Designs of a nanobody against an armadillo repeat-containing protein

A single asparagine on a helix near the C-terminal end of Armadillo repeat-containing protein 7 from Brachionus is the most distinctive feature of the site described here, because several residues of the nanobody converge on it. Armadillo repeats are short helical units that stack into an elongated fold, and the site is built from such helices and one acidic loop. Both the structures and the outcomes are computed: each outcome is a predicted shift in binding, and none has been measured.

Target sequence: MFSTPGSLSKRTGKADLNRYAYLKELVQEYKSTNVSIEKKEQVLANLGNFAYDPINYEYFRRLNILDIFMENLLLFQENKNLNLKILHFSIAAICNLCLDPKNRDYLIKNNLANLIPNCLSIQPINENVEIVLNVLTIIVFLTENIEEGSNESVEETKCQILNFKNDRVNFKSLIYELSHSANKRISNLAFLILKNLNLT

Starting nanobody: QVQLQESGGGLVQAGGSLRLSCAVSGITDDSAVLYWYRQAPGKQRELVAIIIDGIPPKYADSAKGRFTISRDNTKNTVYLQMDNLKPEDTAVYYCNAYYNGQRYWGQGTQVTVSS

Residues are numbered sequentially along each chain, not by an antibody scheme. The asparagine is target Asn188. In the starting design, the backbones of binder Ser31, Tyr98 and Asn100 all hydrogen-bond to it. Nearby, binder Asp29 forms a salt bridge with target Lys184, while binder Tyr35 and Arg103 reach target Glu144 in the loop. CDR2 lies over a less polar patch that includes target Leu99, Thr137 and Phe141. Each design below is compared with the incumbent, the best design so far.

The first design carries Y35N + I52D, in CDR1 and CDR2. Together the mutations are predicted to be strongly deleterious, and the incumbent stays. Tyr35 hydrogen-bonds to target Glu144 and Ile52 packs against target Thr137; with both replaced, the model finds no reliable placement. A plausible reason is that Asp52 puts a charge where an apolar side chain had been, though the pair cannot be separated.

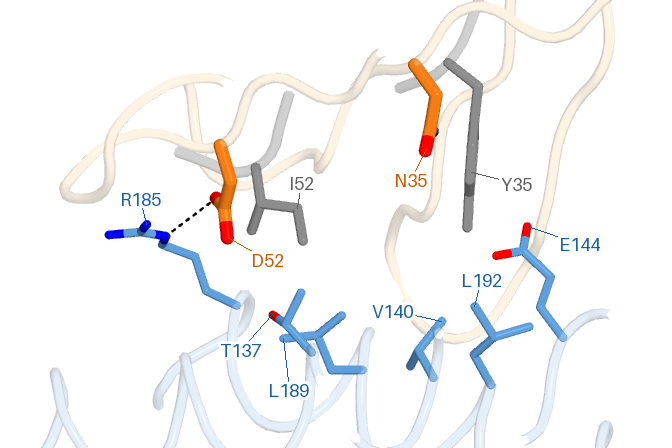
Close-up of Y35N + I52D, with old side chains gray, new ones orange and target residues blue, including Thr137, Glu144 and Leu189. Each close-up shows one of several predicted models, with close polar atoms joined by dashes; the text goes by what most predictions agree on, which may be fewer bonds.

A32L + Y98L changes CDR1 and CDR3. This pair, too, is predicted to be strongly deleterious and is not kept. Ala32 has only slight contact with target Asn188, whereas Tyr98 packs on target Asn188, Leu192 and Lys195. The new pose is unreliable. Leucine lacks the aromatic ring of tyrosine, which may matter here, but Leu32 could also contribute.

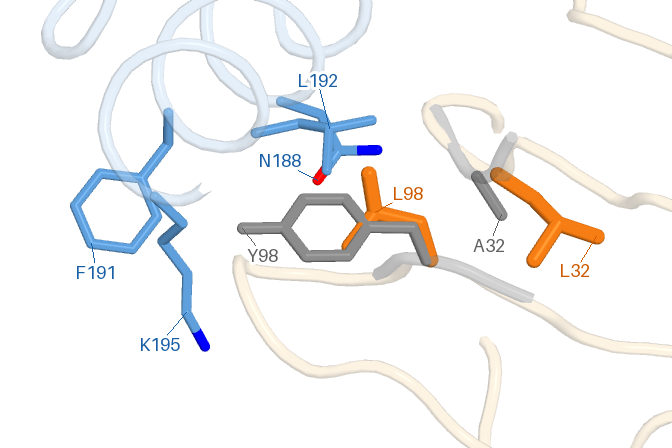
Close-up of Y98L + A32L, the variant laid onto the earlier design's pose, with target Asn188, Phe191, Leu192 and Lys195.

D29E + V33I makes two conservative replacements in CDR1. The prediction is again strongly deleterious, so the incumbent is unchanged. Asp29 pairs with target Lys184 and Val33 packs on target Leu189, yet the modelled complex loses its definition. Charge and apolar character are both preserved, so the contacts do not explain the size of the effect; the extra length of both side chains is one possibility.

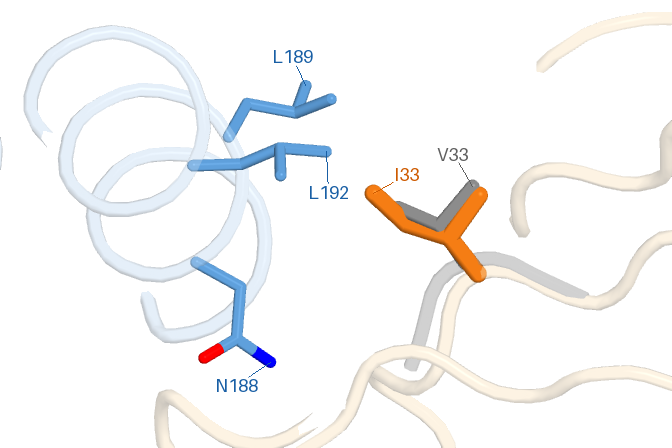
Close-up of V33I, with target Asn188, Leu189 and Leu192.

P56I alters CDR2 alone. It is predicted to be deleterious, and proline is retained. Pro56 rests on target Tyr52; Ile56 keeps that contact and adds target Phe2. More apolar contact therefore does not bring a better prediction, and the listed contacts do not say why.

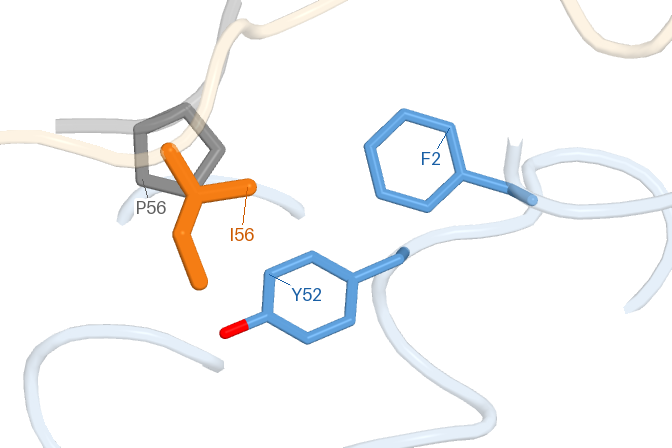
Close-up of P56I, with target Phe2 and Tyr52.

I52L + Y98F, in CDR2 and CDR3, is predicted to be beneficial, and both mutations are carried forward. The pose shifts. Leu52 now only grazes target Thr137 and Leu189, while Phe98 keeps its backbone hydrogen bond to target Asn188 and its earlier packing and adds target Phe191. The backbone of binder Gly101 also gains a hydrogen bond to Asn188, although binder Asp61 comes close to the like charge of target Glu147. Losing the tyrosine hydroxyl may suit the apolar surroundings of residue 98, but the gain belongs to the pair.

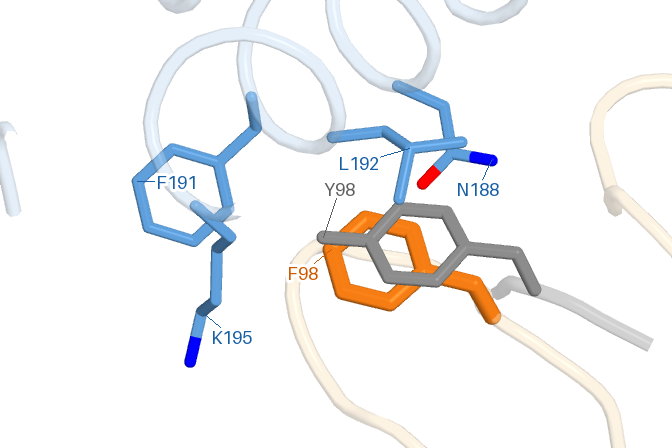
Close-up of Y98F, with target Asn188, Phe191, Leu192 and Lys195.

Y99G + R103K changes two CDR3 residues. The pair is predicted to be strongly deleterious and is set aside. In the incumbent, Tyr99 makes slight contact with target Asn188 and Arg103 with target Leu192, so little direct contact is at stake. The contacts do not account for the loss of a dependable pose; glycine's added flexibility in the loop may play a part.

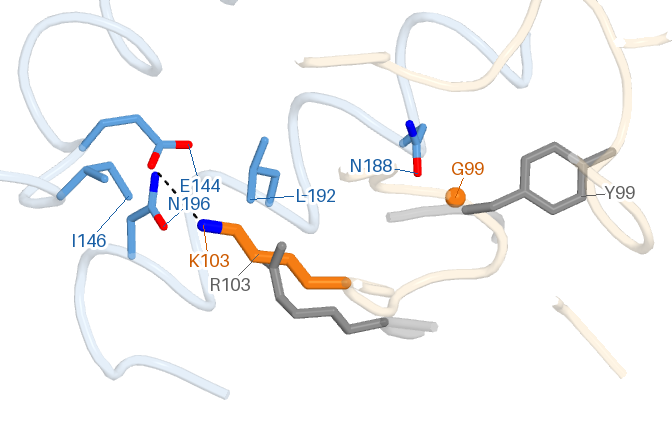
Close-up of R103K + Y99G, with target Glu144, Ile146, Asn188, Leu192 and Asn196.

S31Q + Y59F touches CDR1 and CDR2. Its predicted effect is deleterious, and the incumbent remains. Gln31 keeps the backbone hydrogen bond to target Asn188 but loses Ser31's packing on target Lys184 and Arg185. Phe59 loses a slight contact with target Ile146. Elsewhere, the Asp29 salt bridge with Lys184 and the Gly101 hydrogen bond to Asn188 disappear. The larger glutamine may crowd this edge, though Y59F is changed as well.

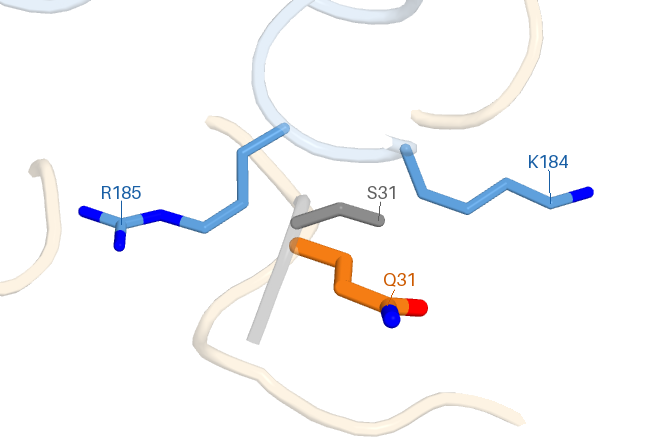
Close-up of S31Q, with target Lys184 and Arg185.

D29E + G101E places a glutamate in CDR1 and another in CDR3. The combination is predicted to be deleterious and goes no further. Glu29 has only slight contact with target Lys184, in place of a salt bridge. At position 101, the backbone hydrogen bond to target Asn188 gives way to packing of Glu101 on target Phe191. An acidic side chain against an aromatic ring is probably a poor exchange, but neither mutation is isolated.

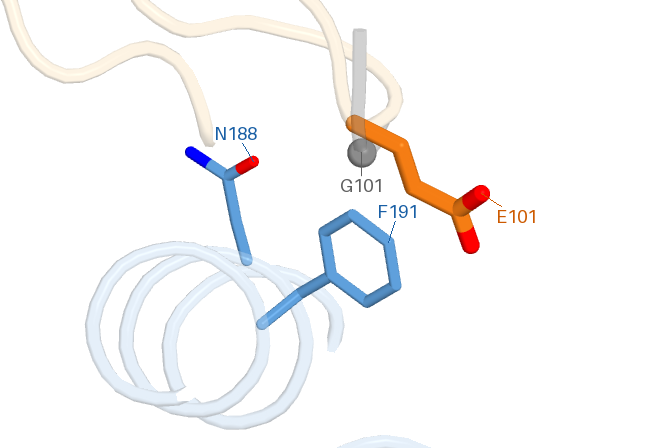
Close-up of G101E, with target Asn188 and Phe191.

P56Y puts an aromatic residue in CDR2. It is predicted to be deleterious, and Pro56 stays. Tyr56 gains a side-chain hydrogen bond to the backbone of target Tyr52 and packs on Tyr52 and Leu99. Meanwhile, the backbone of binder Gly101 loses its hydrogen bond to target Asn188. The bulk of tyrosine may disturb the wider fit, outweighing its local contacts.

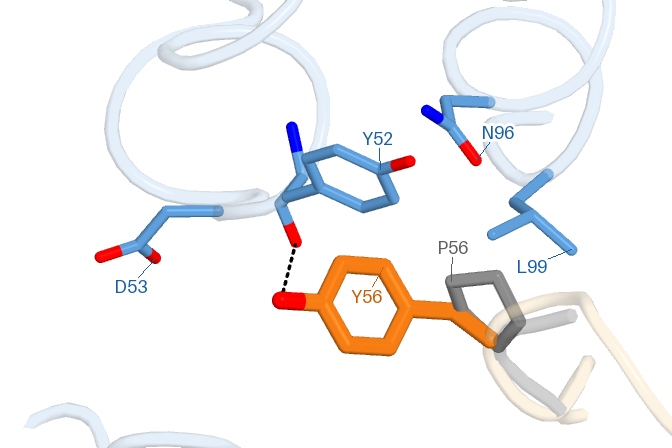
Close-up of P56Y, with target Tyr52, Asp53, Asn96 and Leu99.

D29Q neutralizes an acid in CDR1. On its own it is predicted to be strongly deleterious, and the incumbent keeps Asp29. The salt bridge between Asp29 and target Lys184 cannot form with an uncharged glutamine, and no trustworthy pose emerges. Loss of charge is the likeliest reason.

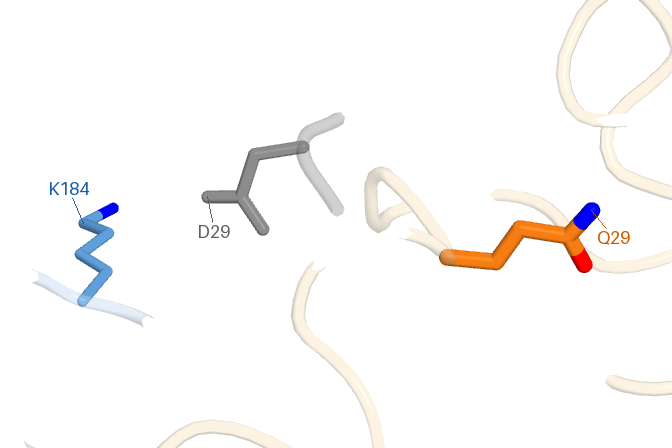
Close-up of D29Q, the variant laid onto the earlier design's pose, with target Lys184.

S31Q now appears alone in CDR1. It is predicted to be strongly deleterious and is not adopted. Ser31 packs on target Lys184 and Arg185 and hydrogen-bonds through its backbone to target Asn188; with Gln31 the placement becomes uncertain. Greater side-chain size is a reasonable suspect, although the same mutation paired with Y59F gives a less severe prediction.

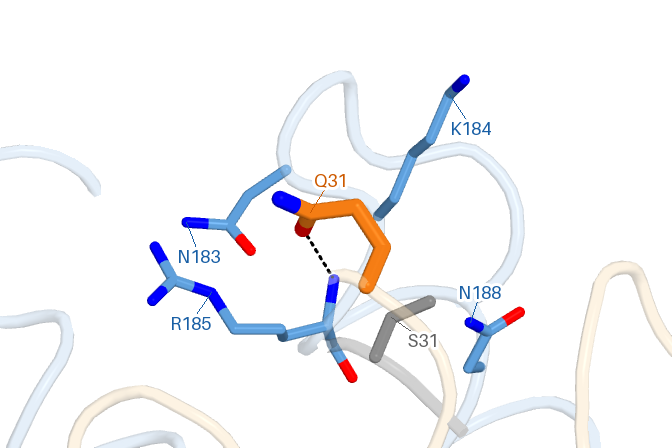
Close-up of S31Q, with target Asn183, Lys184, Arg185 and Asn188.

D53E + K58L changes two CDR2 residues. The pair is predicted to be strongly beneficial and becomes part of the incumbent. Glu53 keeps the backbone hydrogen bond to target Arg185 and adds packing on it. Lys58 packed on target Leu99 and Phe141; Leu58 packs on Cys95, Asn96 and Phe141. The pose shifts, bringing Val33 onto target Leu189 and Ile55 onto Leu133, while Tyr35 loses its hydrogen bond to Glu144. An uncharged, apolar leucine plausibly suits this patch better than lysine, but the share of each mutation is unknown.

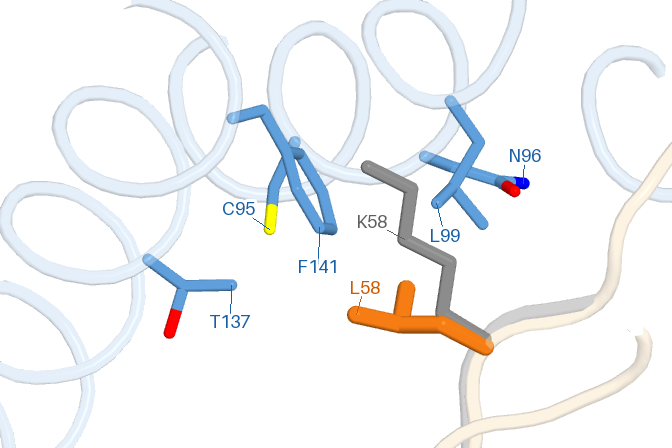
Close-up of K58L, the old binder laid onto the new pose, with target Cys95, Asn96, Leu99, Thr137 and Phe141.

I55G + F98L shortens a CDR2 side chain and removes a CDR3 ring. Strongly deleterious is the prediction, and neither mutation is kept. Ile55 packs on target Leu133 and Asn134; Phe98 packs on Asn188, Leu192 and Lys195. No reliable pose remains. Glycine has no side chain to fill the first contact and leucine no ring for the second, so either loss could contribute.

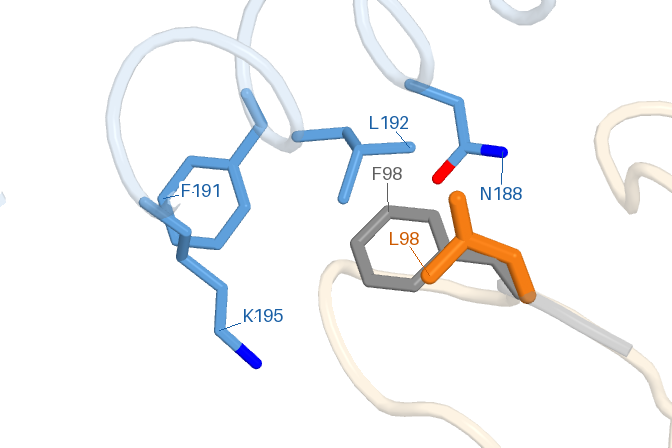
Close-up of F98L, the variant laid onto the earlier design's pose, with target Asn188, Phe191, Leu192 and Lys195.

I55R brings a long, charged side chain to CDR2. Alone, it is predicted to be beneficial, and it is carried forward. Arg55 exchanges packing on target Leu133 and Asn134 for a hydrogen bond to Asn134 and packing on Thr137. With a shift in pose, Tyr35 regains its hydrogen bond to target Glu144, while Ile50 gives up packing on Phe141. Arginine's polarity probably suits Asn134 and Thr137 better than isoleucine does.

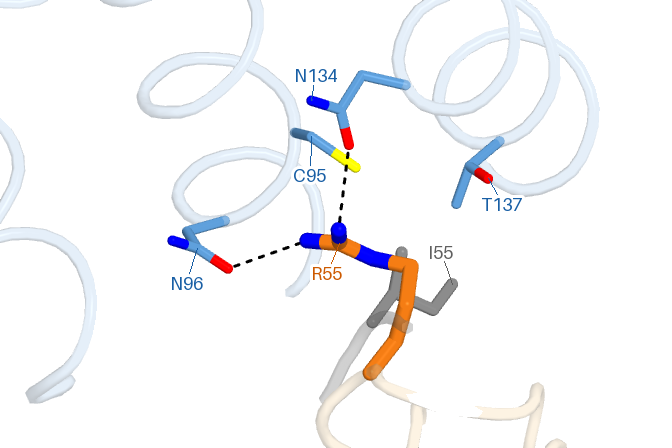
Close-up of I55R, the old binder laid onto the new pose, with target Cys95, Asn96, Asn134 and Thr137.

Y35R + F98L alters CDR1 and CDR3. The pair is predicted to be strongly deleterious, leaving the incumbent in place. Tyr35 hydrogen-bonds to and packs on target Glu144, and Phe98 packs on Asn188, Phe191, Leu192 and Lys195; the variant has no dependable pose. Arg35 would carry a charge opposite to Glu144, so charge does not explain the result. Loss of the Phe98 ring may.

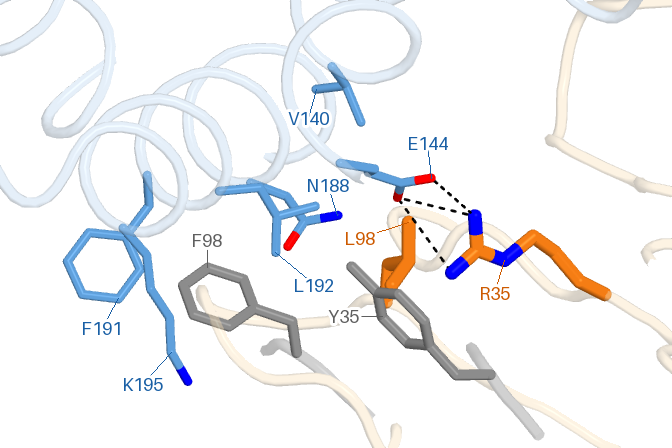
Close-up of F98L + Y35R, with target Val140, Glu144, Asn188, Phe191, Leu192 and Lys195.

Y35S + P56Y combines a small CDR1 residue with a large CDR2 one. It is predicted to be strongly deleterious, and the incumbent stands. Ser35 has no lasting contact with the target, whereas Tyr35 engages Glu144. Tyr56 packs on target Tyr52 and Leu99, but Leu58 loses Ile146 and Gly101 loses its backbone hydrogen bond to Asn188. Serine is probably too small to replace tyrosine's contact, though the pair leaves this unproven.

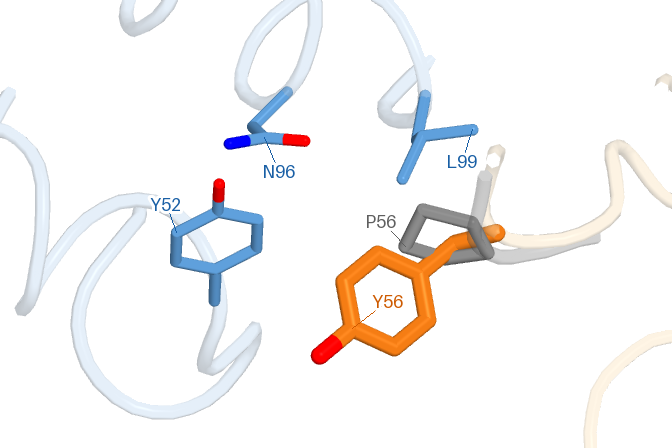
Close-up of P56Y, with target Tyr52, Asn96 and Leu99.

The best design overall is therefore the incumbent carrying I52L + Y98F + D53E + K58L + I55R. It is predicted to bind far better than the starting design, with a confidently modelled interface.

Final nanobody: QVQLQESGGGLVQAGGSLRLSCAVSGITDDSAVLYWYRQAPGKQRELVAIILEGRPPLYADSAKGRFTISRDNTKNTVYLQMDNLKPEDTAVYYCNAFYNGQRYWGQGTQVTVSS

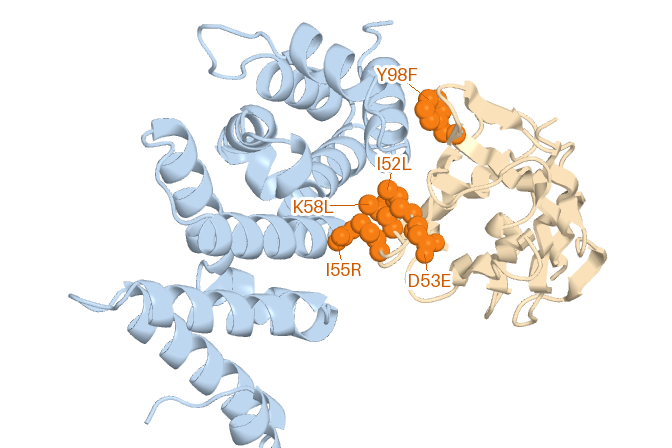
The whole final complex, with the target pale blue, the binder pale orange and the side chains that differ from the start shown as orange spheres.

For this target, the predictions favor a nanobody that meets the basic pair Lys184 and Arg185 with a short acid at position 29 and a small residue at 31. Removing the charge at 29 or enlarging 31 is strongly deleterious when tested alone; the longer acid at 29 fares poorly too, but only in pairs. Around Asn188, they favor an aromatic residue at 98, preferably phenylalanine, with glycine kept at 101. Leucine at 98 fails in every pair that contains it, though never in isolation. Tyrosine at 35 serves Glu144 well, and its three replacements all fail in combination with other mutations.

In CDR2, the predictions favor apolar leucines at 52 and 58, glutamate at 53 beside Arg185, and arginine at 55 near Asn134 and Thr137. Only the arginine has support from a single mutation. Proline is favored at 56, where isoleucine and tyrosine each do worse alone despite making added contacts. Finally, binder Glu46 and Asp61 still sit close to target Glu148 and Glu147. No mutation tests these positions, but simple electrostatics argues against adding more negative charge beside that loop.